Nanobody variants against a Uma2 family endonuclease

The target is a Uma2 family endonuclease from a Verrucomicrobiota bacterium, possibly one domain of it: METTIAVEQTEPEVRLRKFTIAEYYKMAEAGILAWKERVELLDGHILQMTPIGDRHENILDTLIGIFGDQRKSRYAIRANGPIRIPDFSEPQPDLTLYRRGVRTHPTPKDIHLVIEVSETTLRYDSGRKKTVYERGGIREYWIIDVKQKTIIVHRLEDDRYRVTTHKGEAISPHDFPDVAVNLNNLF

Starting nanobody, numbered sequentially along the chain: QVQLQESGGGLVQTGGSLRLSCKASGRTSGIRFMAWSRQAPGKQREFVASISVDDGSTYYSGSVKGRFTVSRDNAKETVYLQMNDLKPEDSAVYYCAALVLVRVEGVNIFPLYWGRGTQVTVSS

A model of the two together, with the target as the first chain:
């Protein structure tokens, strides 16, 4: 079940092949990815990261505070940093909660929760990114839908996400039921 | 889509020089980097040199630094590889590549396009 990102192309052969993480880093070492645009690797494709607006930043700051204040030394927090999903993905989620002591980019076994704050990118976050996280074994994935003021919660069961949508209530990550995110205070 | 056509390969003696060209055609306005790689029989394809379209910055592998020069003619959408002081170990198929910005449904991606290659053979 192959999902291919839609691109303008006329030649299907080898022109749009997937990059491995190793190939991605070789391009970076060669300076090929060193220009001013921020990029990430998702399912073998190099993508430009979307510019960030004020509402996005405010929600992210609030989430960092909520998870930081309640962590009780149980997890590390990474904002806007890479996670590694071998062999073809190294996305940069808005927020990642992962086990302490990881010395490399976190992999799915290290990760408790990935959060994407979606202001203009909901189709991408709920489509292709969801598929990559699901197949890669990310146990819990939240999409913060800024426009609808909802949180779409994805929890992995039998290699598939069970999806619920929440509005106007408090929710917690599965792994940390005492860590409450009150949606009324988030938007 | 971008098509890349290499030219200028051939047979040359050790110590000689050769200039490769790579012409880009199609939707070239999105090209952000152009690069040269090479592959000798039985070896993995290796990076040789690259040039940024935005600011002209160049990068070289250690094995060719000081002997090879990459350059670009913006008006012709052509990148060149000037290869001097050639050695038998430089014998390979040389491939041109372009990293291209393409916008799809509000998301920018950077596919990599390859040419078909041109053979360089350096005789002793």
């Amino acid at each position: 079940m192959e999902t291919t990102i839609a691109v303008e192309q006329t030649e299907p052969e080898v022109r749009l092949r997937k990059f491995t993480i190793a190939e991605y880093y070789k391009m970076a070492e060669a300076g090929i990815l060193a220009w001013k645009e921020r990029v990430e690797l998702l399912d073998g494709h190099i993508l430009q990261m979307t510019p960030i607006g004020d509402r996005h930043e405010n929600i992210l700051d609030t989430l960092i505070g909520i998870f930081g204040d309640q962590r009780k030394s149980r997890y590390a927090i990474r904002a806007n940093g890479p996670i590694r999903i071998p062999d073809f993905s190294e996305p940069q989620p808005d927020l990642t909660l992962y086990r302490r002591g990881v010395r490399t980019h976190p992999t799915p076994k290290d990760i408790h929760l990935v959060i994407e704050v979606s202001e203009t990118t909901l189709r991408y976050d709920s489509g292709r990114k969801k598929t990559v996280y699901e197949r890669g074994g990310i146990r819990e994935y939240w999409i913060i839908d800024v426009k609808q003021k909802t949180i779409i919660v994805h929890r992995l069961e039998d290699d598939r996400y069970r999806v619920t949508t929440h509005k106007g209530e408090a929710i917690s990550p599965h792994d940390f039921p005492d860590v409450a995110v009150n949606l009324n205070n988030l938007f | 889509q971008v098509q890349l056509q290499e030219s200028g390969g051939g047979l040359v003696q050790t110590g000689g020089s050769l200039r490769l060209s790579c012409k880009a055609s199609g939707r070239t306005s999105g090209i952000r980097f152009m690069a040269w790689s090479r592959q000798a029989p039985g070896k993995q394809r290796e990076f040789v040199a690259s040039i940024s379209v935005d600011d002209g910055s160049t990068y070289y592998s250690g094995s060719v630094k000081g002997r090879f020069t990459v350059s670009r003619d913006n008006a012709k959408e052509t990148v060149y590889l000037q290869m001097n002081d050639l050695k038998p170990e430089d014998s390979a198929v040389y491939y041109c590549a372009a990293l291209v910005l393409v916008r799809v449904e509000g998301v920018n991606i950077f596919p990599l396009y390859w040419g078909r290659g041109t053979q360089v053979t350096v005789s002793s």

All structures and binding effects here are computed, not measured.

Mutant 1. Arg27→Asn + Ile109→Lys + Tyr113→Glu alters the binder's CDR1 and CDR3. The template, at this point the starting design, has no reliable pose, so the old residues have no assignable partners. This variant is predicted to bind less tightly than the template. It also lacks a dependable pose, leaving the decline unexplained.

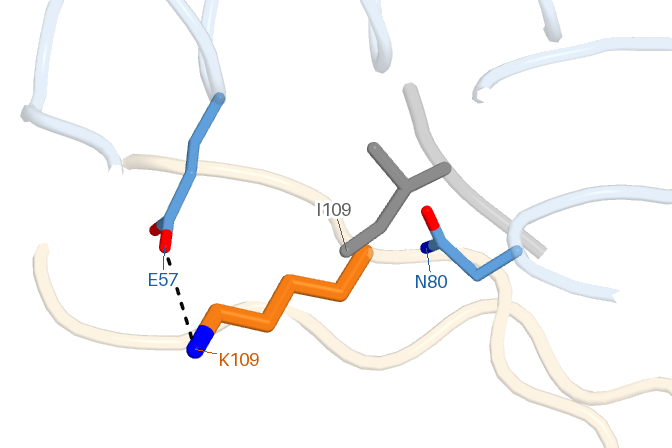
Ile109→Lys near target Glu57 and Asn80, with the old binder laid onto the new pose (old side chain gray, new one orange, target blue). Dashes in these pictures mark polar contacts in a single prediction; only those that persist from model to model count as bonds in the text.

Mutant 2. Asn108→Leu + Tyr113→Leu replaces an amide and a phenol in CDR3, neither with known contacts. As a result, predicted affinity is lost. The placement stays uncertain, so no particular interaction can be blamed.

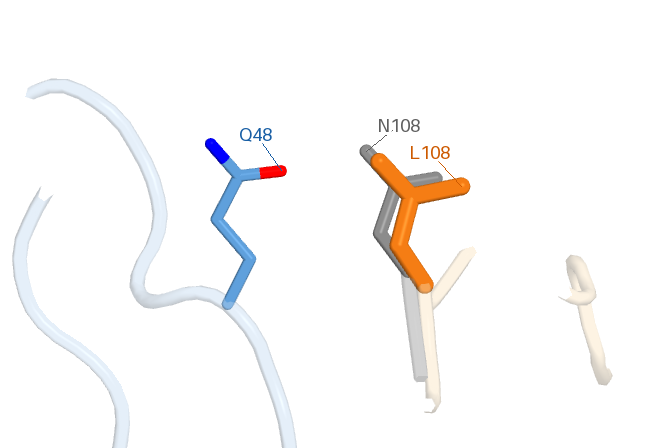
Asn108→Leu, shown with target Gln48.

Mutant 3. Leu99→Ile + Val102→Trp + Leu112→Ile reshapes three hydrophobic CDR3 residues whose partners are undefined. Introducing these changes decreases computed affinity. The added bulk and branching yield no trustworthy pose to interpret.

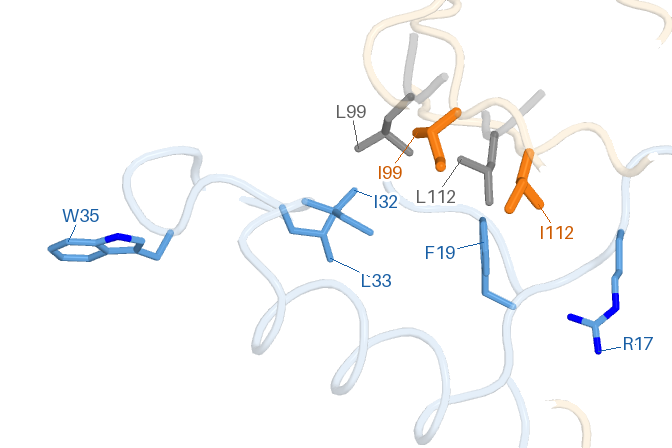
Leu112→Ile and Leu99→Ile, with target Arg17, Phe19, Ile32, Leu33 and Trp35.

Mutant 4. Ile109→Tyr + Leu112→Tyr puts aromatic rings at two CDR3 positions with no established contacts. Here, predicted binding gets worse. The complex is again too uncertain to suggest why, and the starting design remains the template.

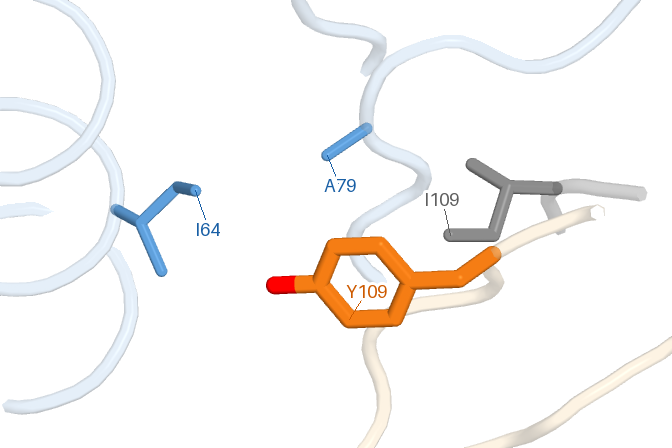
Ile109→Tyr near target Ile64 and Ala79, with the old binder laid onto the new pose.

Mutant 5. Leu101→Ile + Val104→Phe changes two more CDR3 residues that cannot be placed against the target. With this pair applied, the models say binding should strengthen. A credible pose appears, with Phe104 against the target's helical Arg128 and Ile101 grazing its Gln48. A ring offers more surface than valine and may help settle the loop, though neither change is tested alone. This mutant becomes the template.

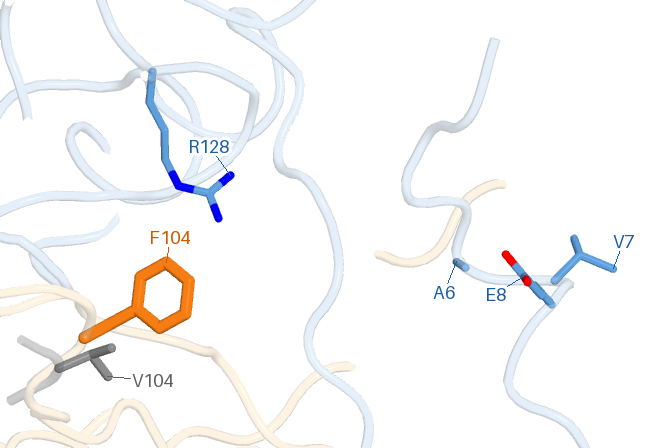
Val104→Phe, with target Ala6, Val7, Glu8 and Arg128.

Mutant 6. Phe33→Trp + Tyr59→Phe + Pro111→Asp spans all three CDRs. In the template, Phe33 rests on target Ile32 and Trp35, Tyr59 on Ala30 and Gly31, and Pro111 on Leu16. The variant is predicted to bind far more tightly. The pose shifts, and Trp33 covers target loop residues Ile32, Leu33, Lys36 and Glu37. Phe59 adds Glu29 to its contacts, and Asp111 hydrogen-bonds to the backbone of target Arg17. Binder Ser50 gains a hydrogen bond to the Ala30 backbone, and Asp55 a salt bridge to Lys36. These gains apparently outweigh lost packing on target Trp35 and the approach of binder Asp54 to the like-charged Glu37. The larger indole plausibly fits the loop better, but credit is shared. All three changes carry forward.

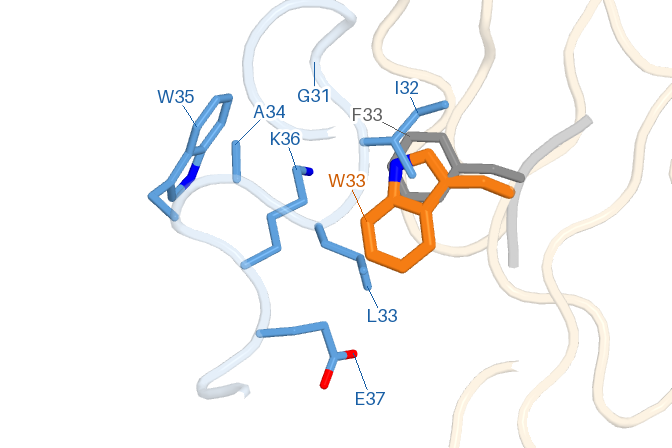
Phe33→Trp beside the target stretch from Gly31 to Glu37.

Mutant 7. Ser50→Arg + Ile101→Val alters a CDR2 serine that bonds to the target's Ala30 backbone and touches Ile32, and a CDR3 residue lying against Gln48. As a result, much predicted affinity is lost. No reliable pose survives. Arginine is probably too large for the serine's site, although shortening residue 101 may contribute.

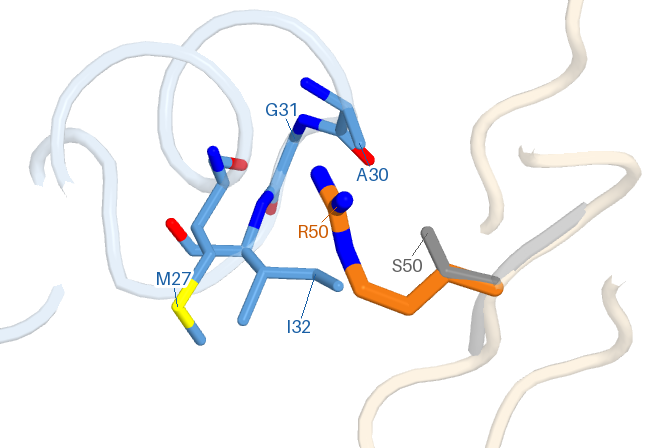
Ser50→Arg with target Met27, Ala30, Gly31 and Ile32, the variant laid onto the template's pose.

Mutant 8. Asp55→Ala + Ile101→Tyr replaces the CDR2 partner of target Lys36 and the CDR3 residue touching Gln48. Introducing the pair sharply decreases computed affinity. The binder can no longer be placed with confidence. Alanine cannot form the salt bridge and tyrosine may crowd Gln48, and either could account for the drop.

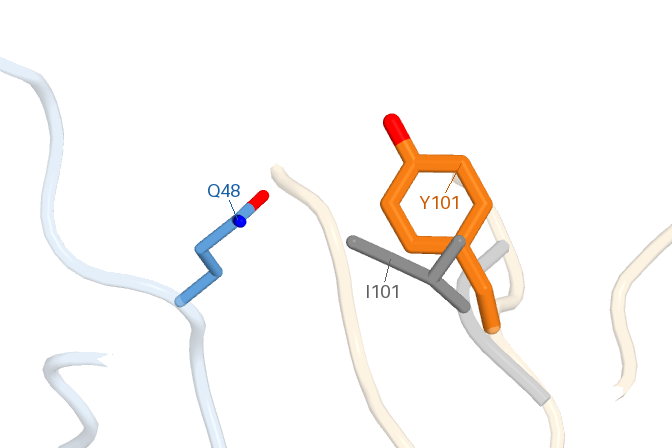
Ile101→Tyr, shown with target Gln48.

Mutant 9. Ser57→Asp + Val107→Arg adds a charge each to CDR2 and CDR3. Ser57 hydrogen-bonds to target Lys36, while Val107 sits on Leu47 and Tyr124. For this pair, predicted binding gets better. Asp57 packs against Lys36 and gives it a second salt bridge. Arg107 keeps the valine's contacts, presumably through its aliphatic stem, and adds a hydrogen bond to the backbone of target Gln48. Both changes build on existing contacts, which may offset Phe59 leaving Glu29 and Phe104 leaving Arg128. This mutant is the new template.

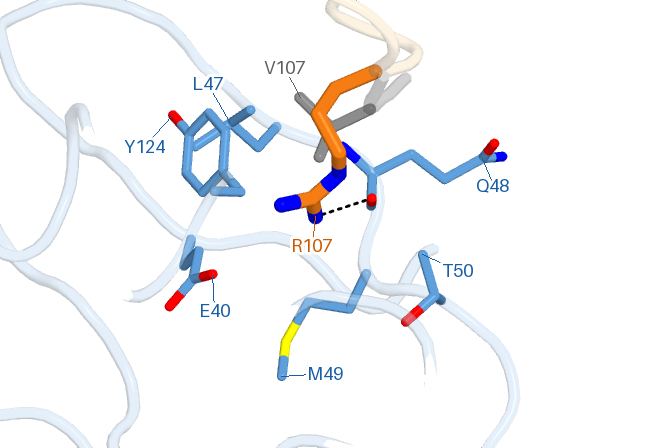
Val107→Arg, with target Glu40, Leu47, Gln48, Met49, Thr50 and Tyr124.

Mutant 10. The changes are Trp33→Tyr + Gly106→Asp + Phe110→Trp. Trp33 covers target Ile32, Leu33, Lys36 and Glu37, and Gly106 has no steady partner. Phe110, in CDR3, nestles among Leu33, Glu37, Val39, Ile46 and Gln48, and pairs its backbone with Ile46. With these changes applied, modelled binding weakens. Tyr33 no longer reaches Lys36 or Glu37. Trp110 gives up Val39 and trades packing on Gln48 for a hydrogen bond, while binder Phe104 loses His45 and Asn108 loses a bond to Gln48. A new salt bridge from Asp106 to target Arg123 seems too little to repay the poorer fit.

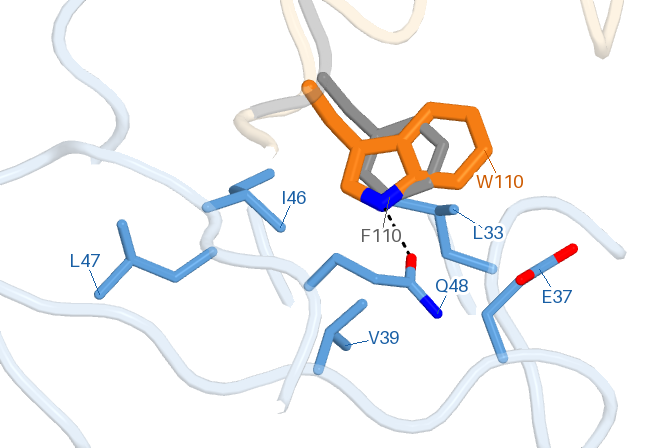
Phe110→Trp, with target Leu33, Glu37, Val39, Ile46, Leu47 and Gln48.

Mutant 11. Asp57→Ser + Phe110→Tyr reverts a partner of target Lys36 and adds a hydroxyl to the ring between Leu33 and Ile46. This variant is predicted to bind less tightly than the template. Tyr110 retains the phenylalanine's contacts and adds hydrogen bonds to Glu37 and Gln48, but Ser57 makes no lasting contact and Trp33 slips off Lys36. The looser hold on that lysine is a likely cause, though partly burying a hydroxyl may also carry a cost.

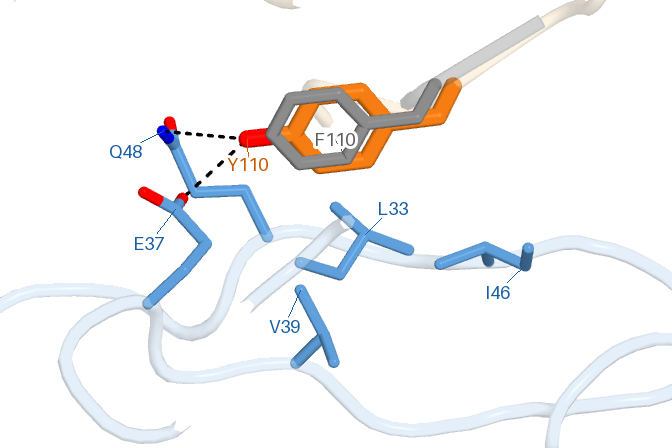
Phe110→Tyr, with target Leu33, Glu37, Val39, Ile46 and Gln48.

Mutant 12. Trp33→Lys + Asp57→Ala + Phe104→Leu replaces the indole on the target's Ile32–Glu37 loop, an acid paired with Lys36, and a ring now resting on Leu16 and His45. As a result, predicted affinity falls steeply. No dependable pose remains. Removing an acid while adding a positive charge near Lys36 is probably unfavorable, as is losing both aromatic surfaces.

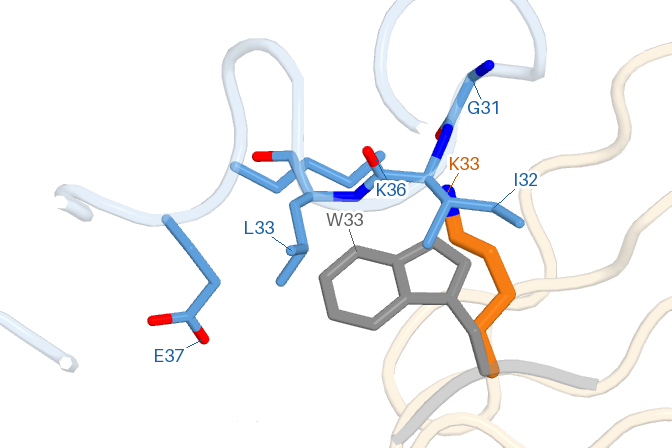
Trp33→Lys with target Gly31, Ile32, Leu33, Lys36 and Glu37, the variant laid onto the template's pose.

Mutant 13. Asn108→Ser + Phe110→Leu alters the CDR3 segment running along a target strand. Asn108 holds Gln48 through packing and hydrogen bonds, including one between backbones, and Phe110 pairs with Ile46 while reaching Leu33 and Val39. Introducing these changes greatly decreases computed affinity. The pose becomes uncertain. Both replacements could still make backbone bonds, which suggests that the side chains help hold this pairing in place.

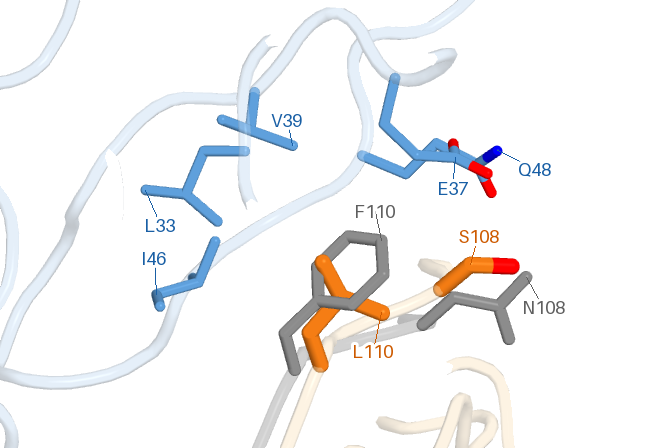
Phe110→Leu and Asn108→Ser, with target Leu33, Glu37, Val39, Ile46 and Gln48.

Mutant 14. Trp33→Phe + Phe110→Leu shrinks two side chains that both touch target Leu33 and Glu37. Here, predicted binding gets much worse. Phe33 reaches only Ile32, and Leu110 keeps only its packing and backbone bond with Ile46. Binder Asp57 also lets go of Lys36, and Leu99 of Leu33. Hydrophobicity alone appears insufficient, as the smaller residues leave much of the target loop uncovered.

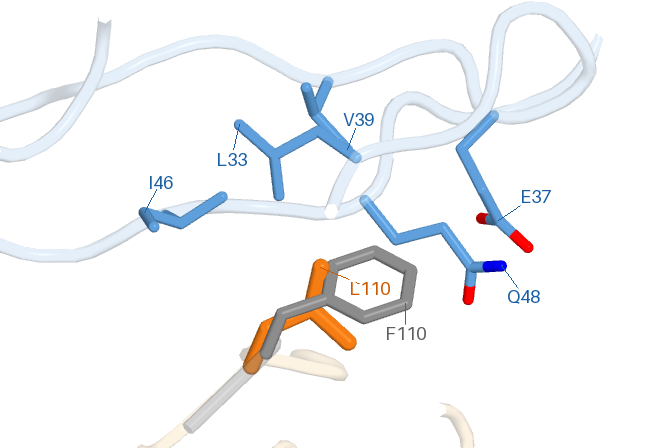
Phe110→Leu, with target Leu33, Glu37, Val39, Ile46 and Gln48.

Mutant 15. Asp57→Ser + Phe110→Val replaces an acid paired with target Lys36 and the ring among Leu33, Val39 and Ile46. With the pair applied, modelled binding weakens greatly. The binder has no credible placement. Mutant 11 shares Ser57 but keeps a ring at 110 and declines less, so valine is probably too small for this site.

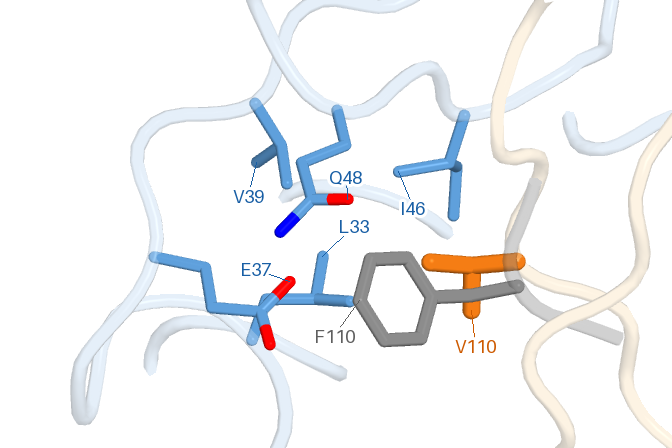
Phe110→Val, with target Leu33, Glu37, Val39, Ile46 and Gln48.

Mutant 16. Ser50→His + Phe59→Thr changes two CDR2 residues at the end of a target helix. Ser50 bonds to the Ala30 backbone and touches Ile32, while Phe59 lies over Ala30 and Gly31. The variant is predicted to bind far less tightly. His50 only brushes Gly31 and Ala34, Thr59 has no steady partner, and Trp33 loses Leu33, Lys36 and Glu37. As with arginine, bulk at 50 may push the target loop away, and threonine cannot replace a flat ring.

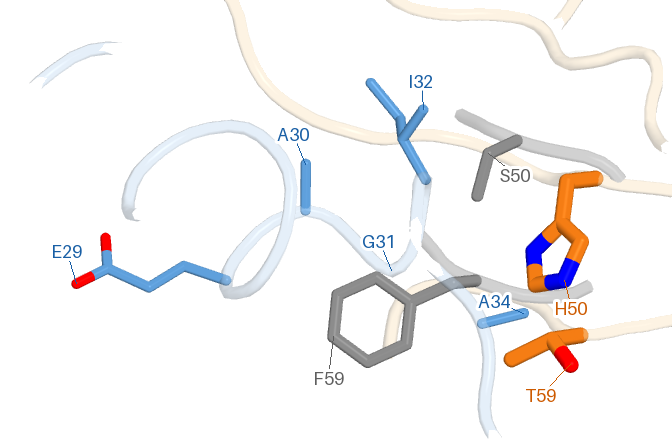
Ser50→His and Phe59→Thr, with target Glu29, Ala30, Gly31, Ile32 and Ala34.

Mutant 17. Arg32→Lys + Phe110→Arg replaces the CDR1 arginine that forms a salt bridge with target Glu37, and the ring packed beside that glutamate. As a result, a great deal of predicted affinity is lost. No reliable pose is found. Lysine preserves the charge at 32, so placing arginine among target Leu33, Val39 and Ile46 is the likelier problem, though it is not isolated.

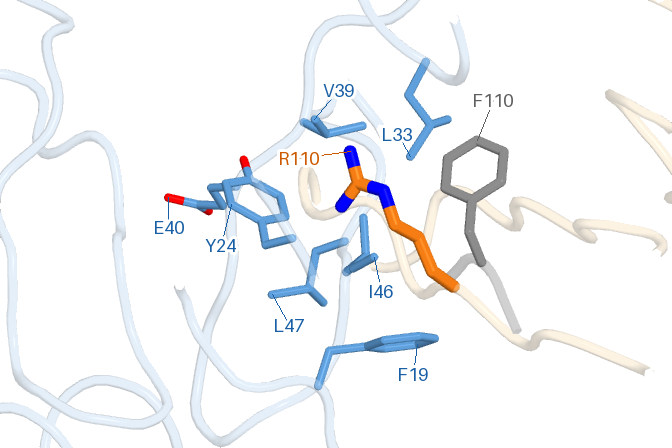
Phe110→Arg with target Phe19, Tyr24, Leu33, Val39, Glu40, Ile46 and Leu47, the variant laid onto the template's pose.

Mutant 18. Arg32→Met + Phe59→Leu + Leu99→Val alters the binder's partners for target Glu37, Ala30 and Gly31, and Leu33, respectively. Introducing these changes markedly decreases computed affinity. The pose shifts, with Met32 just skimming Glu37 and Val99 grazing Ile32. Binder Leu59, Trp33 and Ser52 settle on target Trp35, and Trp33 bonds to the Ile32 backbone but leaves Lys36. Ser50 loses both its partners. The new contacts seem a poor exchange for the salt bridge and the fit around Ala30.

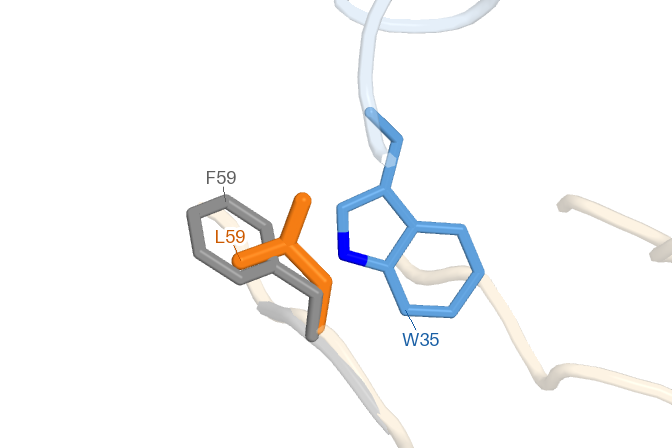
Phe59→Leu near target Trp35, with the old binder laid onto the new pose.

The best design is mutant 9, which has a confidently modelled interface and is predicted to bind far better than the start. It carries Phe33→Trp + Ser57→Asp + Tyr59→Phe + Leu101→Ile + Val104→Phe + Val107→Arg + Pro111→Asp.

Final sequence: QVQLQESGGGLVQTGGSLRLSCKASGRTSGIRWMAWSRQAPGKQREFVASISVDDGDTFYSGSVKGRFTVSRDNAKETVYLQMNDLKPEDSAVYYCAALVIVRFEGRNIFDLYWGRGTQVTVSS

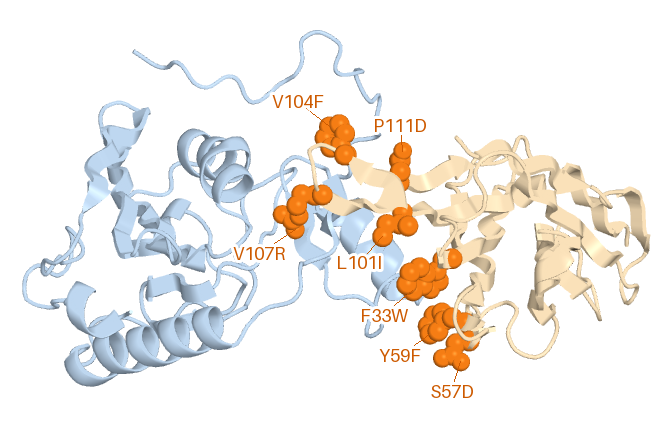
The whole final complex, with the target pale blue, the binder pale orange and side chains that differ from the start as orange spheres.

The predictions favor a binder that grips both the target's Ala30–Glu37 stretch and its Ile46–Gln48 strand. On the first, they favor tryptophan at binder position 33, a small hydrogen-bonding serine at 50 and a flat ring at 59. Charges complete the fit, with binder Asp55 and Asp57 meeting target Lys36, and Arg32 meeting Glu37. Along the strand, binder Asn108 and Phe110 pair with the target backbone, Arg107 adds packing and a hydrogen bond, and the Phe110 ring links the two regions. Around this core, binder Leu99 covers target Leu33, Phe104 and Ile109 share Leu16, Leu112 touches Phe19, and Glu105 pairs with Arg128.

The predictions disfavor bulk at binder position 50, smaller residues at 33, non-aromatic residues at 59 or 110, and removal of the acids facing Lys36. Even tyrosine or tryptophan at 110 appears only in designs predicted to be weaker, so extra polar bonds are no assurance of a gain. Because every mutant combines changes, these preferences for single positions remain inferences.